Computed substitutions in a nanobody against bacterial D-aminoacyl-tRNA deacylase

The target was a bacterial D-aminoacyl-tRNA deacylase, an enzyme that removes D-amino acids wrongly attached to tRNA. The binder was a nanobody of 119 residues. Nothing here was tested at the bench: the structures, and every statement about binding, are a model's predictions. Residues are numbered sequentially along each chain as shown.

Target sequence: MRLVVQRVLEAGVRVDDTPVATIGTGLLVLAGFGKDDDETLPDSRRWNAMCDKLIDLRIFPDAEGRMNRSLREHGGEVLLVSQFTLYADLRRGRRPSFQTAAPPDTARNLYERLVHDIDARLPGRVSSGIFGALMHVSLINWGPVTLCLDDAELFPEASVAG
Starting nanobody: QVQLVESGGGLVQAGGTLKLSCAASGSISSALNMAWYRQAPGKQRELVASINSRGKTIYADSVKGRFTISKDNAENTLYLRMNSLKPEDTAVYYCKALYYEDGKVKSYWGQGTQVTVSS

Predicted complex (target, then binder):
Amino acid sequence: MRLVVQRVLEAGVRVDDTPVATIGTGLLVLAGFGKDDDETLPDSRRWNAMCDKLIDLRIFPDAEGRMNRSLREHGGEVLLVSQFTLYADLRRGRRPSFQTAAPPDTARNLYERLVHDIDARLPGRVSSGIFGALMHVSLINWGPVTLCLDDAELFPEASVAG
Amino acid sequence: QVQLVESGGGLVQAGGTLKLSCAASGSISSALNMAWYRQAPGKQRELVASINSRGKTIYADSVKGRFTISKDNAENTLYLRMNSLKPEDTAVYYCKALYYEDGKVKSYWGQGTQVTVSS
Repeated sequence: MRLVVQRVLEAGVRVDDTPVATIGTGLLVLAGFGKDDDETLPDSRRWNAMCDKLIDLRIFPDAEGRMNRSLREHGGEVLLVSQFTLYADLRRGRRPSFQTAAPPDTARNLYERLVHDIDARLPGRVSSGIFGALMHVSLINWGPVTLCLDDAELFPEASVAG
Repeated sequence: QVQLVESGGGLVQAGGTLKLSCAASGSISSALNMAWYRQAPGKQRELVASINSRGKTIYADSVKGRFTISKDNAENTLYLRMNSLKPEDTAVYYCKALYYEDGKVKSYWGQGTQVTVSS
């Protein structure tokens, strides 16, 4: 599982010119799943640690302008967007390969579970794109602040379900 | 294939109220997103409001606080309640829905219902 996280003043998603999601201050999160990610991933310690890390990272300004507040403490929102291209293999030629990305049905189920599990942590503060749609994503990056989170890199040992 | 049929349009005086309905032939509980658009004569079609599968709503600035989008999964119907109507709200109002079809997102439109607001 890979997340690209941007701190935003605002973000939104349009599909076929219809605004389907919008947030104010908070996080735009692009989420991708790899070929080794299966339906058991959401039951793992690694999954829960990634969800908790996303919400509790101290990247929001305090009263002195220092990054000492989490998204939870800031009171911001999350916009979750599915992005399988985070698993692009760029090692061969100029054409990206996506063989390392999860199959579409698996990726959709994991994405929908991610939306659910983040919403359980931040009730009413989560918006989502539409999996598999051609999405037009808009944002104003605040800072800028952009982070790349990879669960295999952050939690290299196989997680115990739990 | 989904069919959308709007109703509830008509002539109303400024300051009045209307409730538009959009009946769907497919289940609206499986719709990814539903929306109301409007088109005034000589103008481009514009978003009025949208609602997603979790009930979160988006409104155009021109209608915030006056219009309310809602859906009733049991009645299989999308609604738009329009309060404090203005002559500028005169338009044909269209229902739109987004569905998965064959692994892709497909949009469906209704035929529209006329709303006319007299001064």

In the computed complex, the nanobody sat over a target strand running from Val15 to Thr22, interrupted by a short acidic loop at Asp16 and Asp17, and beside a second loop from Ile130 to Ala133. In its first binding loop (CDR1), Leu32 lay on target Ile130 and Asn33 on target Val20. In the second (CDR2), Ile58 covered target Pro19 to Thr22, while Ser50 and Lys56 hydrogen-bonded to the target backbone. In the third (CDR3), Lys96 paired with target Asp16, Leu98 met Val15, Tyr100 bonded to the backbone of Phe131, and Val105 rested on Ala133. Framework residues Tyr37 and Leu47 completed the contact. This was the first working design.

Variant 1. The substitution was valine 105 to tyrosine, in CDR3. The valine had made a small nonpolar contact with target Ala133. The change was predicted to be strongly deleterious, and the working design was kept. The model gave no reliable placement for the new side chain, so the contacts cannot explain the result. The much larger tyrosine may simply have been too big for a site that valine filled.

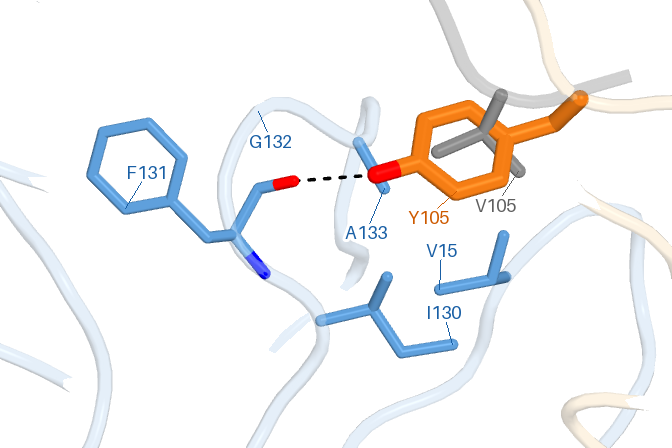
Valine 105 to tyrosine, with the old side chain in gray, the new one in orange, and target Val15, Ile130, Phe131, Gly132 and Ala133 in blue. The close-ups each come from a single predicted structure, whose polar contacts are dashed; some don't hold up in repeat predictions, and the text doesn't count them.

Variant 2. Serine 107 to tyrosine altered a CDR3 residue that had hydrogen-bonded to target Asp16. Predicted binding was weaker than in the working design, which stayed unchanged. The tyrosine lay against Asp16 but no longer hydrogen-bonded to it. A bulky aromatic ring was probably a poor partner for a charged acid.

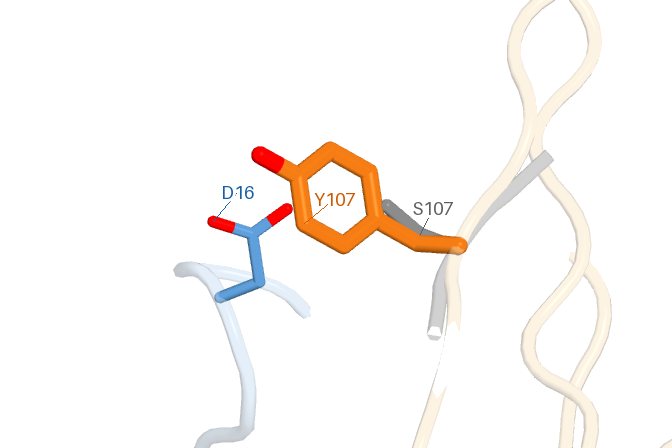
Serine 107 to tyrosine, shown with target Asp16.

Variant 3. Asparagine 33 to leucine was made in CDR1, where the asparagine had touched target Val20. The substitution was predicted to be beneficial, and Leu33 was carried forward in a new working design. The leucine reached both Thr18 and Val20 of the target, although Lys56 lost its hydrogen bond to the backbone of Val126. A nonpolar side chain likely suited Val20 better than a polar amide did.

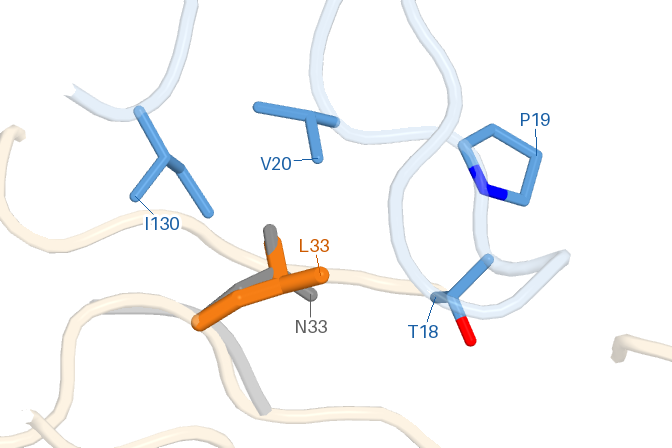
Asparagine 33 to leucine, shown with target Thr18, Pro19, Val20 and Ile130.

Variant 4. Lysine 96 to glutamine replaced a CDR3 side chain that had formed a salt bridge with target Asp16, along with hydrogen bonds to that residue's backbone and to Thr18. Predicted binding was much weaker, and the lysine was retained. Glutamine kept only the bond to Thr18. Elsewhere, Ile58 lost touch with target Thr22, and Ser107 lost its bond to Asp16. The likeliest reason is the loss of a positive charge facing an acid.

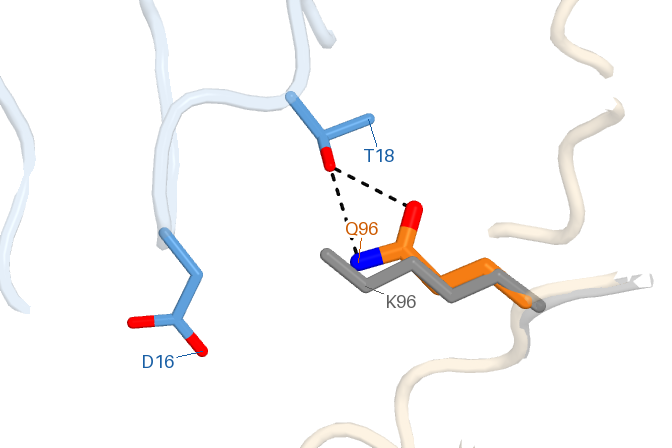
Lysine 96 to glutamine, shown with target Asp16 and Thr18.

Variant 5. Two substitutions were made together: leucine 32 to proline in CDR1 and serine 107 to alanine in CDR3. Leu32 had rested on target Ile130, and Ser107 had hydrogen-bonded to Asp16. The pair was predicted to be beneficial, so Pro32 and Ala107 joined Leu33 in the working design. Proline kept the contact with Ile130, alanine made only marginal contact with Asp16, and Tyr100 gained a contact with Ile130. The serine's hydrogen bond was evidently dispensable in this combination, but the gain cannot be assigned to either change.

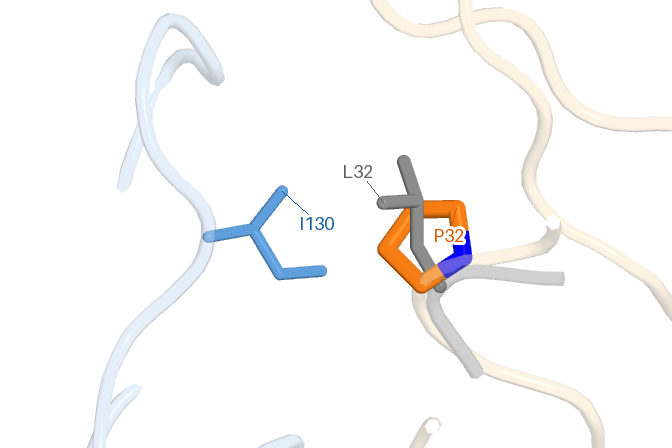
Leucine 32 to proline, shown with target Ile130.

Variant 6. Arginine 54 to leucine, in CDR2, was combined with leucine 98 to valine, in CDR3. The arginine had lain along target Val115 and formed a salt bridge with Asp119; Leu98 had touched Val15. Together they were predicted to be strongly deleterious, and neither was kept. Leu54 still met Val115 but could not pair with Asp119, and Val98 had no lasting target contact. Leu33 gained Ile130, while Ile58 lost Thr22. Lost charge pairing and a shortened nonpolar side chain may both have contributed; their shares are unknown.

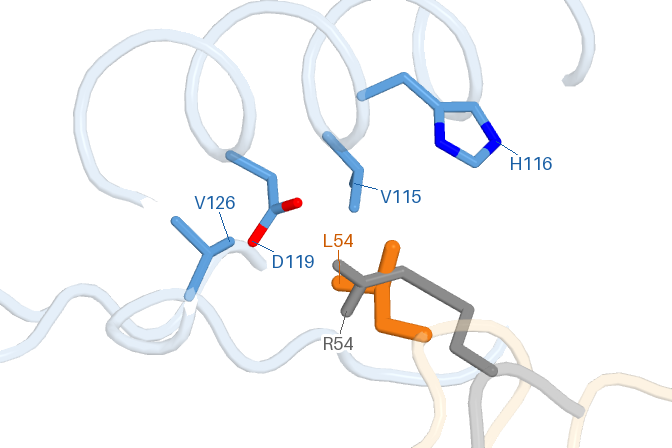
Arginine 54 to leucine, shown with target Val115, His116, Asp119 and Val126.

Variant 7. Valine 105 to arginine returned to the CDR3 residue resting on target Ala133. Predicted binding fell far below that of the working design, which was left as it was. The arginine actually made more local contacts, touching Ile130 and Ala133 and hydrogen-bonding to the backbone of Phe131. Meanwhile Arg54 lost Val115, Lys56 lost its bond to the backbone of Gly124, and Ile58 lost Thr22. A large charged side chain was probably ill suited to this small nonpolar site, whatever it gained nearby.

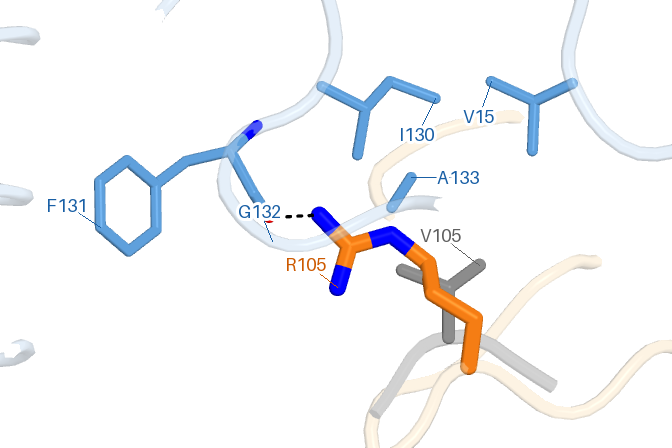
Valine 105 to arginine, shown with target Val15, Ile130, Phe131, Gly132 and Ala133.

Variant 8. Alanine 35 to glutamate was made at the end of CDR1, where the alanine had only grazed target Thr18. The substitution was predicted to be strongly deleterious and was not adopted. The whole nanobody settled in a different pose, and Glu35 had no lasting contact with the target. Replacing a small nonpolar residue with a larger, charged one may have been incompatible with the original arrangement.

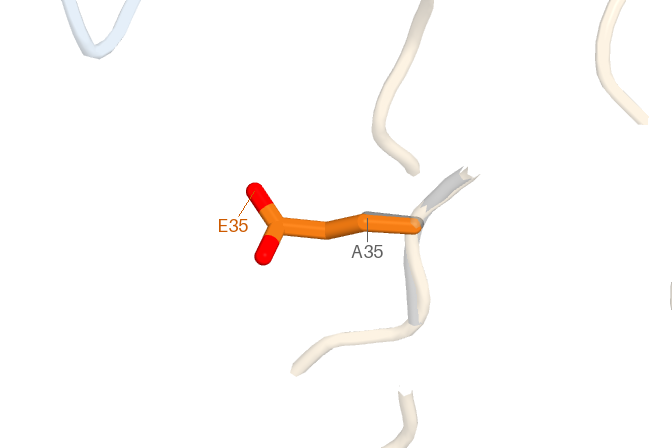
Alanine 35 to glutamate, with the old binder laid onto the new pose; no target residue is close enough to be drawn.

Variant 9. Leucine 33 to valine shortened the CDR1 side chain that touched target Thr18 and Val20. It was predicted to be essentially neutral, and the working design kept its leucine. Valine met Val20 and Ile130 instead. Lys56 regained its bond to the backbone of Val126, but Tyr37 lost its packing against Thr18 and Arg54 lost Val115. Since both side chains are nonpolar and similar in size, these gains and losses may have roughly balanced.

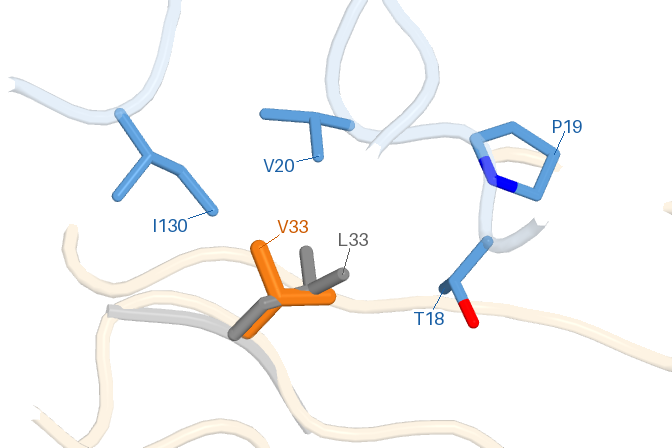
Leucine 33 to valine, shown with target Thr18, Pro19, Val20 and Ile130.

Variant 10. Leucine 33 to phenylalanine placed an aromatic ring at the same CDR1 position, again in place of contacts with Thr18 and Val20. Predicted binding was much weaker, and leucine stayed. The ring touched Thr18, Val20 and Ile130, yet three neighbors lost contacts: Tyr37 with the backbone of Asp17, Ser50 with the backbone of Pro19, and Ile58 with Pro19 itself. The extra bulk probably disturbed the surrounding interface.

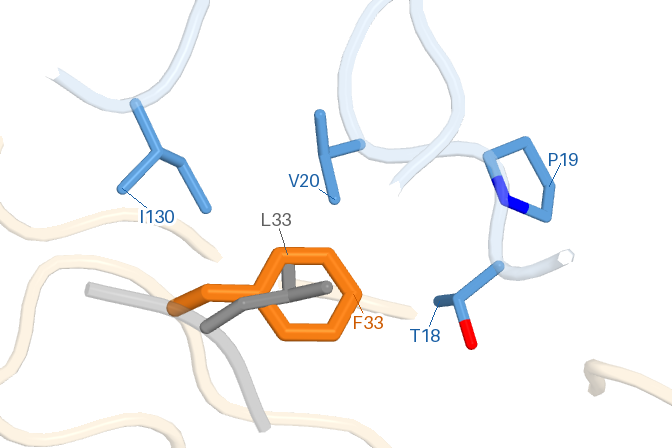
Leucine 33 to phenylalanine, shown with target Thr18, Pro19, Val20 and Ile130.

Variant 11. Proline 32 to isoleucine, in CDR1, was paired with tyrosine 100 to phenylalanine, in CDR3. Pro32 had rested on target Ile130; Tyr100 had touched Ile130 and hydrogen-bonded to the backbone of Phe131. The pair was predicted to be deleterious, so both original residues remained. Ile32 still met Ile130, but Phe100 moved onto Gly132 and Ala133 and lost the hydrogen bond. Arg54 also lost Val115 and Asp119, while Lys56, Leu98 and Val105 each gained a contact. The missing tyrosine hydroxyl is a plausible cause, though the two changes were not separated.

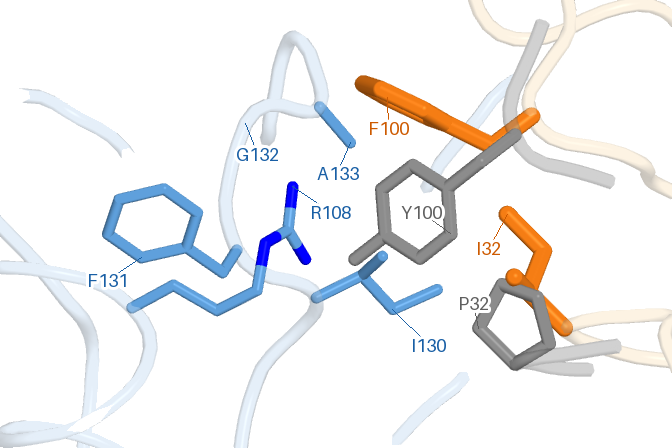
Tyrosine 100 to phenylalanine and proline 32 to isoleucine, shown with target Arg108, Ile130, Phe131, Gly132 and Ala133.

Variant 12. Isoleucine 58 to serine, in CDR2, came with leucine 98 to aspartate, in CDR3. Ile58 had covered target Pro19, Val20, Ala21 and Thr22, and Leu98 had touched Val15. Predicted binding was far weaker, and neither change was retained. The model could not place either new side chain reliably, so no new contacts can be described. Removing two nonpolar side chains from a largely nonpolar surface is a reasonable explanation for the pair.

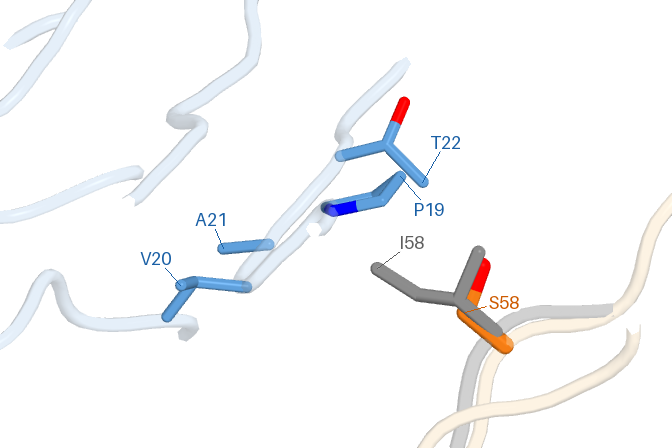
Isoleucine 58 to serine, laid onto the earlier design's pose, shown with target Pro19, Val20, Ala21 and Thr22.

Variant 13. Leucine 33 to methionine and arginine 54 to glycine were made together. Leu33 had touched target Thr18 and Val20, and Arg54 had met Val115 and paired with Asp119. The combination was predicted to be deleterious, leaving the working design in place. Met33 kept only Val20, and Gly54 made no lasting contact. Lys56 exchanged its bond to the backbone of Gly124 for one to Val126, and Ala107 now touched Asp16. Glycine has no side chain to replace the arginine's contacts, but the methionine may also have mattered.

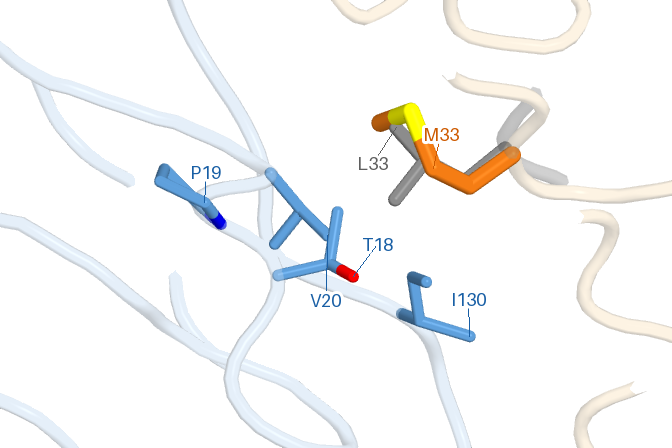
Leucine 33 to methionine, shown with target Thr18, Pro19, Val20 and Ile130.

Variant 14. Leucine 33 to phenylalanine was tried again, this time with serine 50 to valine in CDR2. The serine had hydrogen-bonded to the backbone of target Pro19. The pair was predicted to be strongly deleterious, and the working design did not change. Phe33 met Val20 and Ile130, Val50 touched Thr18, and Tyr37 lost its packing against Thr18. The phenylalanine had already been very unfavorable alone, so Val50 evidently did not rescue it; the valine's own effect remains unknown.

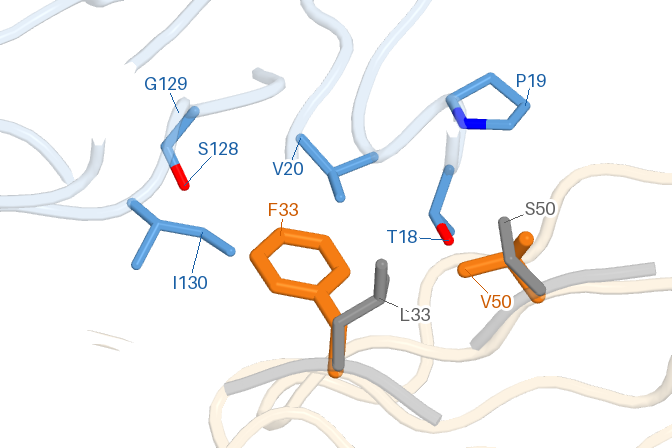
Leucine 33 to phenylalanine and serine 50 to valine, shown with target Thr18, Pro19, Val20, Ser128, Gly129 and Ile130.

Variant 15. Lysine 96 to glutamine was repeated, now alongside Pro32, Leu33 and Ala107. The lysine still formed its salt bridge with target Asp16 and its hydrogen bonds to the Asp16 backbone and Thr18. Predicted binding was again much weaker, and the lysine was kept. As before, glutamine held only Thr18. Tyr37 lost its bond to the backbone of Asp17, and Tyr100 lost Ile130. The same outcome in two backgrounds supports the inference that the positive charge matters.

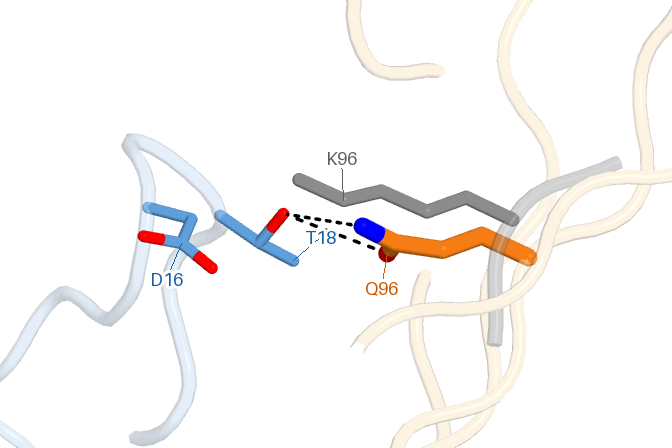
Lysine 96 to glutamine in the later working design, shown with target Asp16 and Thr18.

Variant 16. Leucine 98 to phenylalanine enlarged the CDR3 side chain that touched target Val15. Predicted binding was stronger, and Phe98 entered the working design beside Pro32, Leu33 and Ala107. The ring reached Val15, Asp16 and Thr18. Leu33 also gained Ile130, whereas Ile58 lost Thr22 and Tyr100 lost Ile130. The larger nonpolar surface probably outweighed those losses.

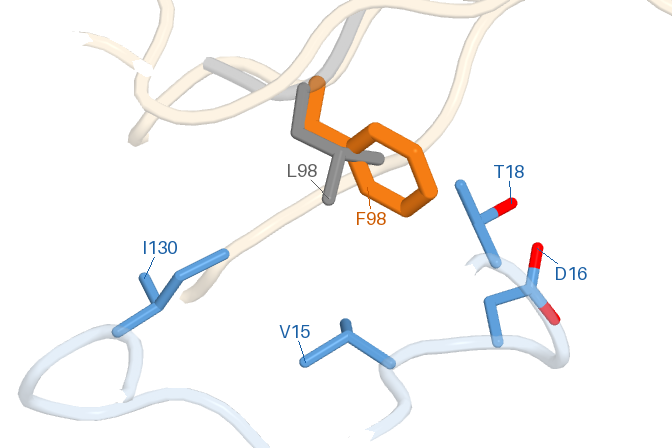
Leucine 98 to phenylalanine, shown with target Val15, Asp16, Thr18 and Ile130.

Variant 17. Phenylalanine 98 to aspartate replaced the ring that touched target Val15, Asp16 and Thr18. It was predicted to be strongly deleterious, and phenylalanine was retained. The new side chain had no reliable placement. The change removed the nonpolar contact and put a negative charge near target Asp16, either of which could account for the loss.

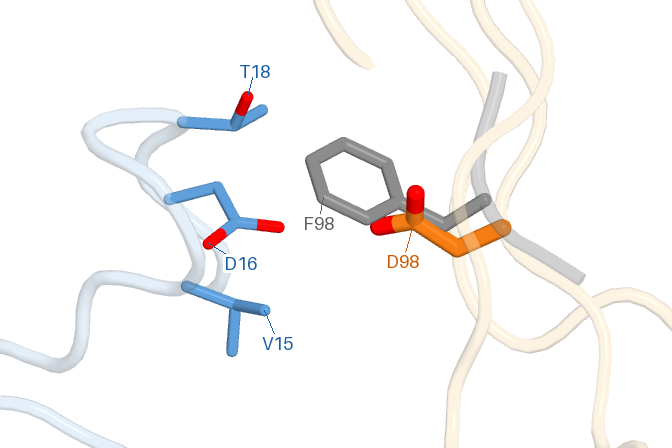
Phenylalanine 98 to aspartate, shown with target Val15, Asp16 and Thr18.

The best design overall was therefore the one from variant 16, carrying Pro32, Leu33, Phe98 and Ala107. Its predicted binding was far stronger than that of the starting nanobody, and the model was confident in its interface.

Final nanobody: QVQLVESGGGLVQAGGTLKLSCAASGSISSAPLMAWYRQAPGKQRELVASINSRGKTIYADSVKGRFTISKDNAENTLYLRMNSLKPEDTAVYYCKAFYYEDGKVKAYWGQGTQVTVSS

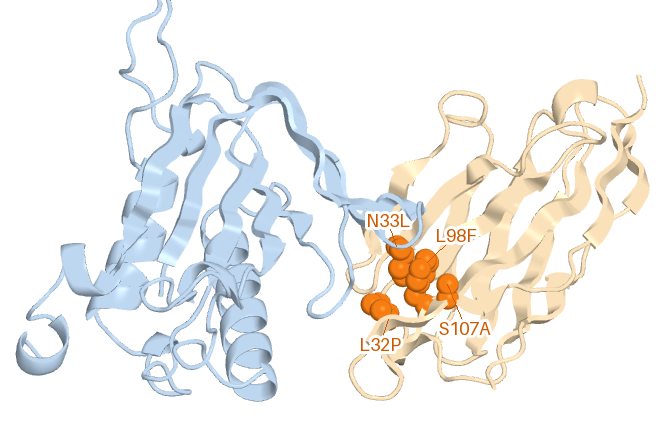
The whole final complex, with the target in pale blue, the binder in pale orange, and the side chains that differ from the start as orange spheres.

For this target, the predictions favored a nonpolar core flanked by a positive charge. At position 33, facing target Thr18 and Val20, a mid-sized aliphatic side chain was preferred: leucine improved on asparagine, valine was equivalent, and phenylalanine was very unfavorable. At position 98, facing Val15, a large nonpolar side chain did best; phenylalanine improved on leucine, and aspartate was to be avoided. Lysine 96 was best left in place to pair with the acid at Asp16, since glutamine failed twice.

Position 105, against Ala133, favored the compact valine over tyrosine or arginine, and position 35 favored alanine over glutamate. At position 107, tyrosine was unfavorable, whereas alanine was acceptable alongside proline 32. The evidence was less certain where changes came only in combination: it leaned toward keeping isoleucine 58 on the Pro19 to Thr22 strand, arginine 54 near Val115 and Asp119, and tyrosine 100 bonded to the Phe131 backbone. A further caution comes from arginine 105 and phenylalanine 33: both gained contacts of their own, yet predicted binding fell as neighboring contacts were lost.